Student: A phenylalanine on one of the target's helices lies against several side chains of this nanobody. The target is a co-chaperone DjlA N-terminal domain-containing protein from Maribacter, with this sequence: MEFNLAEKLAIVKMIYSMVYADGVVHKGEINEVSKLMNVIDFDSNHIQFAQNIEKQQSVAILQEMTQEKKIALTRILEDIAKADGFVHEKETELLNSLYTALEV

The starting nanobody is: EVQLQASGGGLVQPGGSLRLSCAASGIVSRISNMSWYRQAPGKQREVVATITRGGIAIYQDSVEGRFTISRDMAKNTVYLQMNSLKPEDTAVYFCNAATRGDITLNYWGQGTQVTVSS

The two are predicted to dock like this:
């Protein structure tokens, strides 16, 4: 399973939006972002490029993915959250919104 | 198989404009997004702009407001309108097409030189 550039940018935008949603960044969330970037093979030089997407645009990009890519994304996010041994409310809200928006 | 033919580069003065074109041929129905990258001498290739099949355009900070990416789906062609060019925009510009599907394939055009002389 390999995400293309636009898909990777949209994924990173979504996770950064979640991390900064309440103005408080936890150390565990920084680690989760780093793990996500490694899993999807994201070029760290493109972090600012991802920030230039609006949140609604990121959702639209992800909705264009195949169903298998949509399921794979939610699985990756679930595995990262479980590996940290704690699931924050923000992570649960992100996953639920993705289930709804991606129809998975 | 997707083939990309890039054109439109050249020499311009600072503040000038150029329009790059990249025509896609082959199995174009599989293309998800198209992008422009550039590579200046001695530097790594960097993404400049990308446009999705749905028309969402994303720009690098250094070009936002000056460059416009657009796509003609009927001609399977992507354009990069470059306005207010600066010497730091000097590079070889490459177009890229990425496929949709579970496995992403990337296709690259030949580079086209853009030179902005001071």

How do they fit together?

Tutor: Every structure and binding verdict here is computed, not measured. Numbering is sequential along each chain, with no antibody scheme. That phenylalanine, target F49, meets binder V47, T50 and I58. The binder's CDR2 also covers target I53 and I61, while CDR1 and CDR3 meet the target's N-terminus.

Student: In CDR3, the backbone of binder G101 hydrogen-bonds to target K69. What happens to affinity with G101S?

Tutor: Predicted affinity holds steady. Serine keeps the same backbone bond, and its hydroxyl seems to add nothing. The starting design remains the current lead.

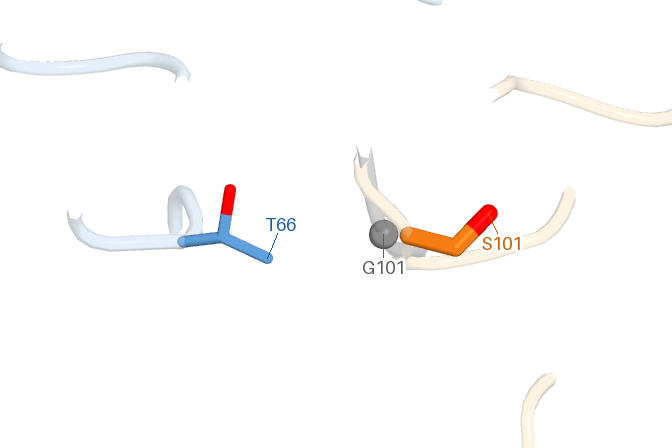
G101S is shown near target T66, with the old side chain gray, the new one orange and target residues blue. In every panel, a dashed line is a polar contact in that particular model; a bond that most other predictions lack is treated as absent in the text.

Student: Binder T99, also in CDR3, only grazes target N4. If T99N were built, would it beat the current lead?

Tutor: Probably not; it is predicted to fall far short, with no reliable placement on the target. So slight a contact doesn't explain that. Perhaps the branched threonine helps shape the loop.

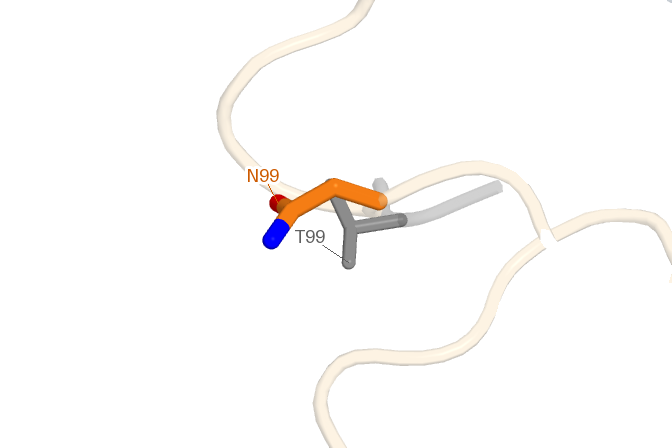
The close-up shows T99N, with no target residue near enough to draw.

Student: Binder T104 in CDR3 rests against target E2 and N4, hydrogen-bonding to their backbones and to target K69. Does T104R favour binding or disfavour it?

Tutor: It strongly disfavours it in the prediction, and no dependable complex emerges. Arginine is probably too long for this close fit, and it could bring positive charge near K69.

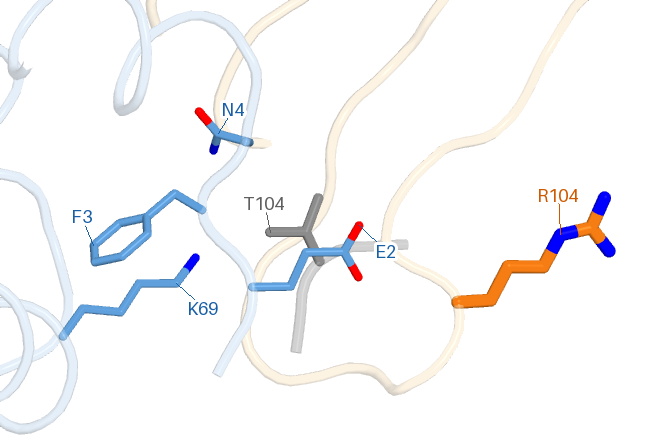
T104R is shown with target E2, F3, N4 and K69.

Student: Back at binder G101, with its backbone bond to target K69, what does G101Y do to affinity?

Tutor: Computed affinity falls sharply, and the binding geometry becomes uncertain. Since serine is tolerated, glycine itself isn't essential. The loop more likely cannot accommodate a large ring.

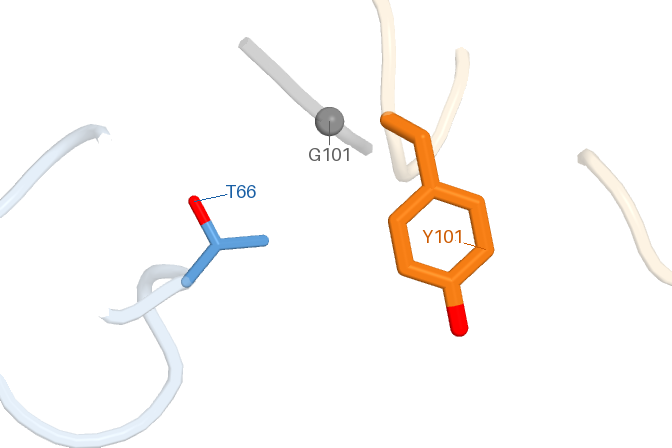
G101Y is shown beside target T66.

Student: In CDR1, binder N33 hydrogen-bonds to target N4 and touches A6. Would an N33W candidate outdo the current lead?

Tutor: It is expected to bind far more weakly, and it finds no convincing position. Tryptophan replaces a compact amide with a double ring, which may crowd the target around N4 and A6.

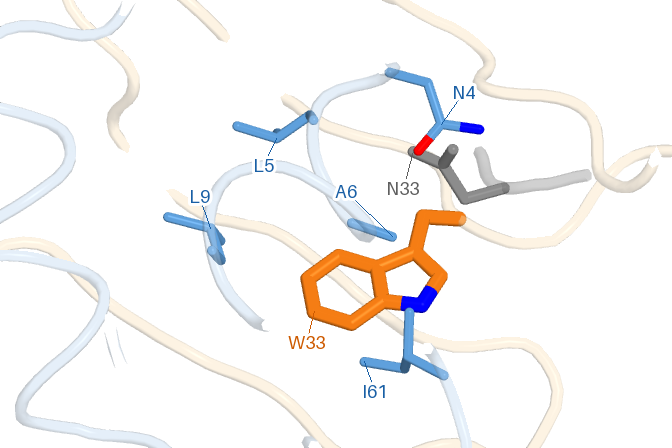
N33W is shown with target N4, L5, A6, L9 and I61.

Student: Its neighbour, binder S32, also hydrogen-bonds to target N4. Does S32Q help or hinder binding?

Tutor: Neither, the prediction suggests. Glutamine loses the bond and only brushes target N4 and E64. Elsewhere, binder T50 gains contact with target L5 and binder Q60 with target F49, while binder V47 leaves target H46. These shifts may cancel, and the change isn't kept.

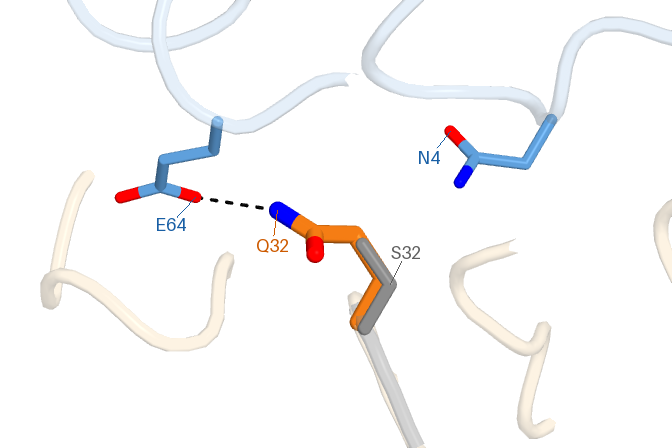
S32Q is shown with target N4 and E64.

Student: What happens to affinity when N33Y replaces the binder asparagine that meets target N4 and A6?

Tutor: Modelled affinity drops steeply, with no trustworthy arrangement of the pair. Tyrosine can hydrogen-bond, but its hydroxyl sits much farther out than the amide. As with tryptophan, bulk is the likely problem.

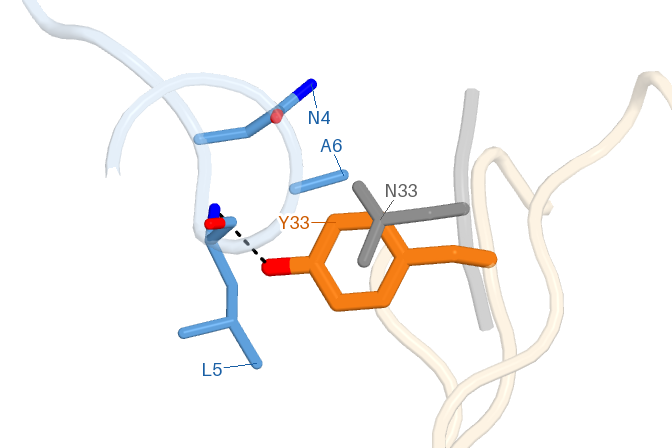
N33Y is shown with target N4, L5 and A6.

Student: Suppose T104Y were built, replacing the binder threonine that bonds to target E2, N4 and K69. Would it bind better?

Tutor: Probably not; it is predicted to trail far behind, and its placement is unresolved. Both a charged and a neutral large residue fare badly here, which points to size more than charge.

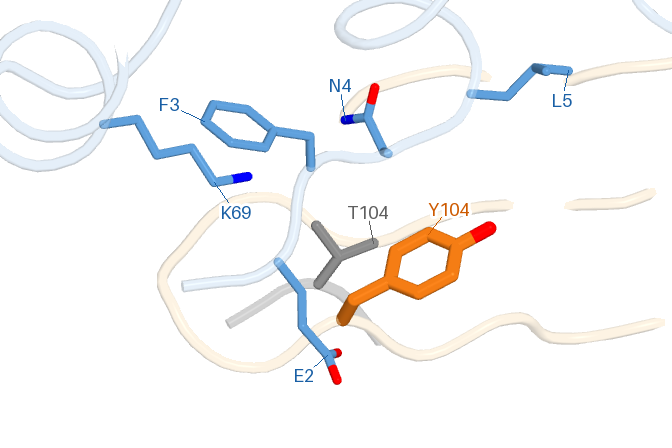
T104Y is shown with target E2, F3, N4, L5 and K69.

Student: In CDR2, binder I56 lies against target Q57 and I61. Is I56K favourable or unfavourable?

Tutor: Very unfavourable for predicted binding, leaving no credible docked structure. Isoleucine offers a nonpolar surface to target I61, and lysine would probably put a charge where it is costly to shed water.

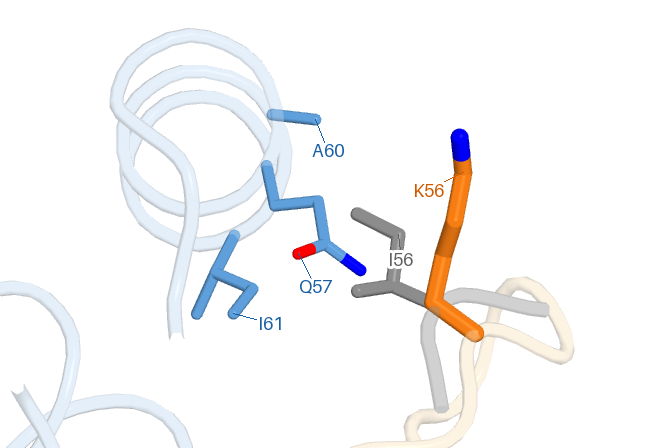
I56K is shown with target Q57, A60 and I61.

Student: How does affinity respond to T99D, at the binder threonine that skims target N4?

Tutor: It is computed to fall a long way, again without a settled complex. Aspartate and asparagine have similar shapes and both lack threonine's branching next to the backbone. That fits a role in loop shape, though the contacts can't confirm it.

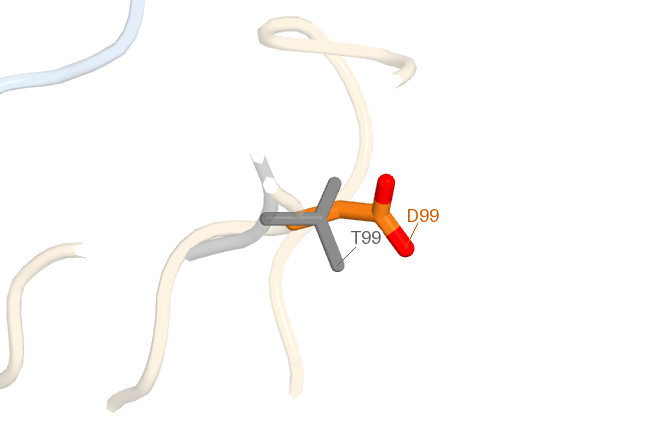
The close-up shows T99D, with no target residue within drawing range.

Student: Binder R53 in CDR2 makes only glancing contact with target E64. Would R53L beat the current lead?

Tutor: Probably not; they are predicted to be even. Leucine brushes E64 too, and binder Q60 picks up contact with target F49. Arginine's charge apparently contributes little despite the nearby glutamate. The starting design stays.

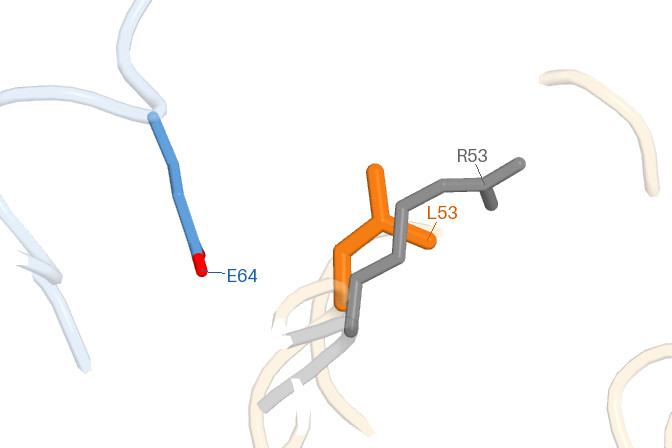
R53L is shown beside target E64.

Student: Binder D102 in CDR3 touches target M1 and E68, shares a backbone hydrogen bond with E2 and bonds to T66. Its charge sits near the like charge of E68. Does D102N favour binding?

Tutor: It does in the prediction, and this candidate becomes the current lead. Asparagine keeps those contacts, although binder S32 loses its bond to target N4. A neutral residue of similar shape plausibly eases repulsion from E68, at least in this version of the binder.

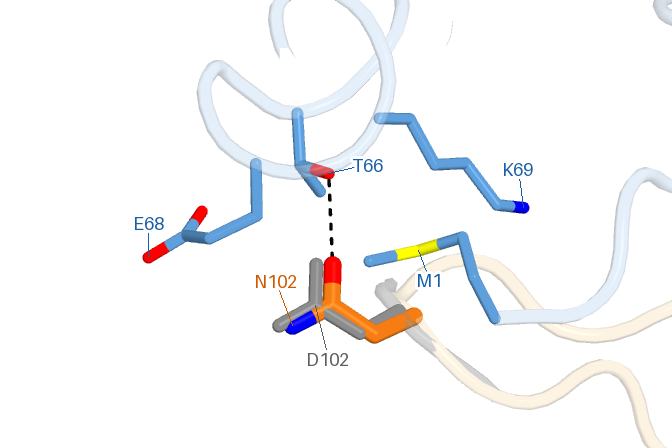
D102N is shown with target M1, T66, E68 and K69.

Student: With D102N carried forward, binder T104 still lies against target E2 and N4 and bonds to their backbones. What happens to affinity with T104V?

Tutor: Predicted affinity rises, making D102N/T104V the current lead. Valine bonds to E2 through its own backbone and nestles against target E2, F3 and N4. Binder S32 and the backbone of binder T99 gain bonds to target N4, and binder I56 reaches target A60, while binder N102 loses its packing against target E68.

Valine is about threonine's size, with a methyl replacing the hydroxyl. It probably fits where arginine and tyrosine cannot, while offering F3 a more nonpolar neighbour.

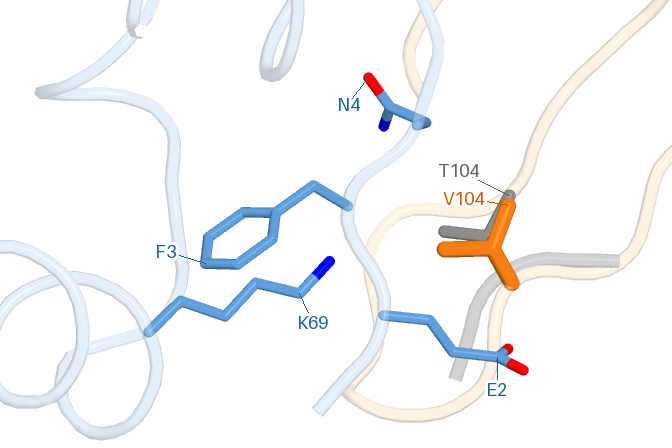
T104V is shown with target E2, F3, N4 and K69.

Student: Binder N33 still bonds to target N4 and touches A6. Would adding N33G improve on the current lead?

Tutor: Probably not; its modelled binding falls short. Glycine makes no consistent target contact, and packing is lost between binder V47 and target H46, and between binder D61 and target Q48. Taken with the aromatic candidates, this suggests that the position needs a side chain of modest size.

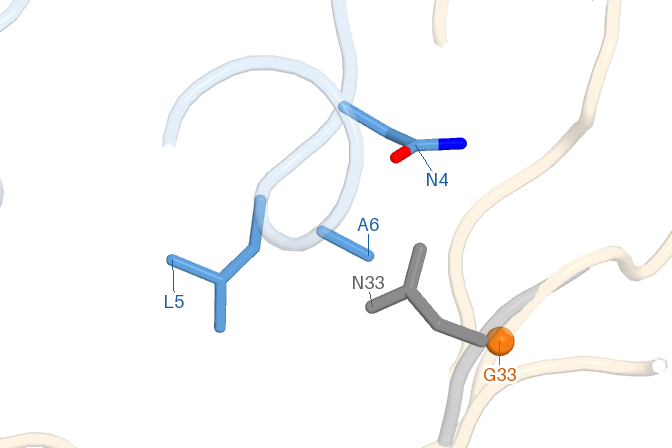
N33G is shown with target N4, L5 and A6.

Student: Binder I58 in CDR2 sits against target F49 and I53. Does I58V work for binding or against it?

Tutor: Neither, by the prediction. Valine reaches both residues despite having one carbon fewer, so either branched nonpolar side chain seems adequate for this patch. The current lead keeps isoleucine.

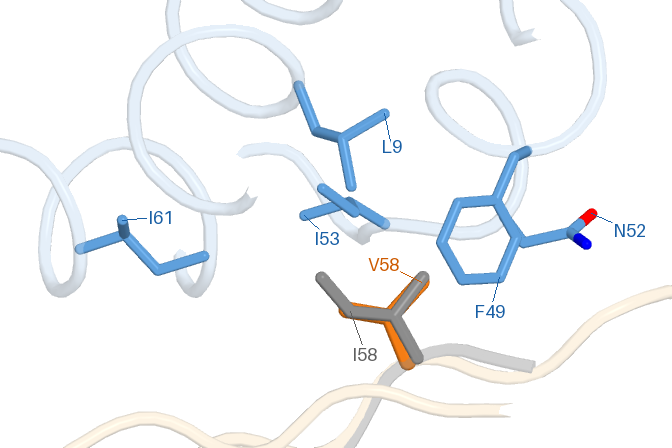
I58V is shown with target L9, F49, N52, I53 and I61.

Student: Binder S32 hydrogen-bonds to target N4 in the current lead. Where does affinity go with S32G?

Tutor: It is predicted to rise, and S32G/D102N/T104V becomes the current lead. Yet glycine only grazes N4. Binder N33 also loses its bond to N4, binder D61 its packing against target Q48, and binder R100 its bond to the backbone of target E64. The contacts don't explain the gain. Glycine may let CDR1 adopt a more comfortable backbone shape than serine or glutamine allows.

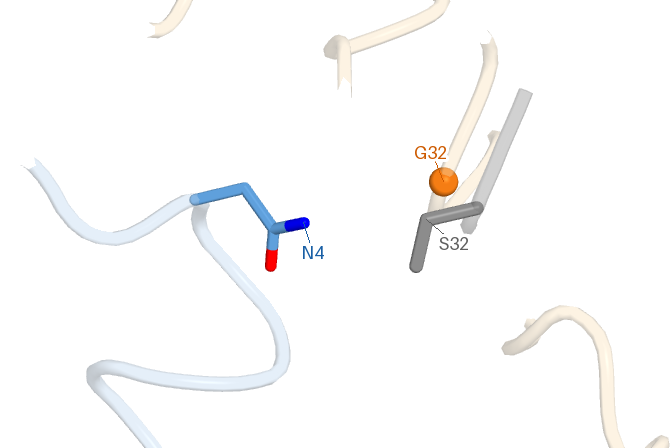
S32G is shown beside target N4.

Student: Binder I56 now contacts target Q57, A60 and I61. If I56K were built on this background, would it come out ahead?

Tutor: No, its expected binding is far weaker, and it cannot be placed with any certainty. The same result on both backgrounds supports the idea that this stretch of helix prefers a nonpolar partner.

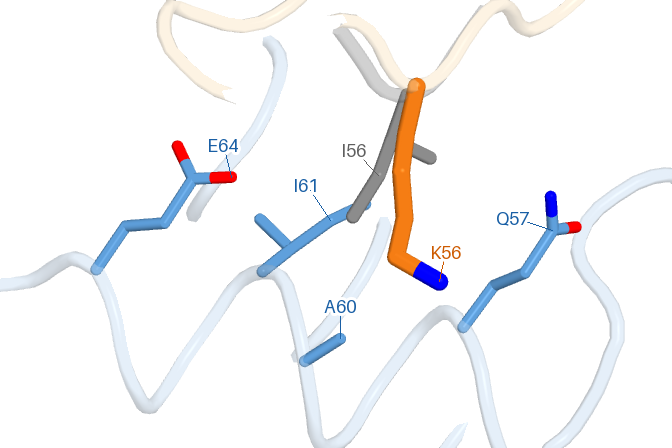
I56K is shown with target Q57, A60, I61 and E64.

Student: Binder N102 now touches target M1, pairs with the backbone of E2 and hydrogen-bonds to E68. Does reverting it with N102D favour or disfavour binding?

Tutor: Neither, it seems from the prediction, so asparagine stays. Aspartate keeps the M1 and E2 contacts and loses the E68 bond. The earlier advantage of asparagine therefore appears to depend on context. With the changes at binder positions 32 and 104, the loop may hold the charge clear of E68.

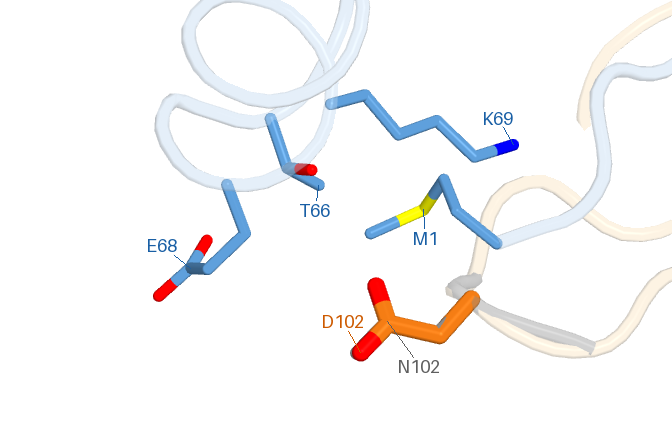
N102D is shown with target M1, T66, E68 and K69.

Student: Which design is best overall?

Tutor: S32G/D102N/T104V, which has a confidently modelled interface and is predicted to bind far better than the start. Its sequence is: EVQLQASGGGLVQPGGSLRLSCAASGIVSRIGNMSWYRQAPGKQREVVATITRGGIAIYQDSVEGRFTISRDMAKNTVYLQMNSLKPEDTAVYFCNAATRGNIVLNYWGQGTQVTVSS

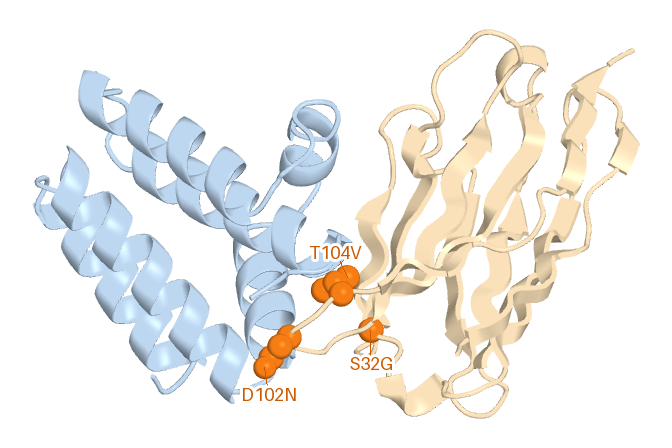
The whole final complex is shown with the target pale blue, the binder pale orange and the changes S32G/D102N/T104V as orange spheres.

Student: So what does this target want from a binder?

Tutor: The predictions favour nonpolar contact across target F49, I53, A60 and I61. Binder V47, T50, T52, I56 and I58 supply it, with valine serving equally at 58. Hydrogen bonds border that patch, from binder T52 and G54 to target E64, and from binder Y59 and D61 to target N52.

In CDR3, they favour backbone bonds to target E2, N4 and K69, with compact side chains at the positions tried: threonine at 99, glycine or serine at 101, and valine at 104. Asparagine at 102 matches or beats aspartate, depending on the background. In CDR1, they favour glycine at 32 and a modest side chain at 33 to meet target A6.

They argue against aromatic rings at binder positions 33, 101 and 104, arginine at 104, lysine at 56 and glycine at 33. Asparagine and aspartate at 99 are also best avoided, even though the threonine there makes little contact with the target in the starting design.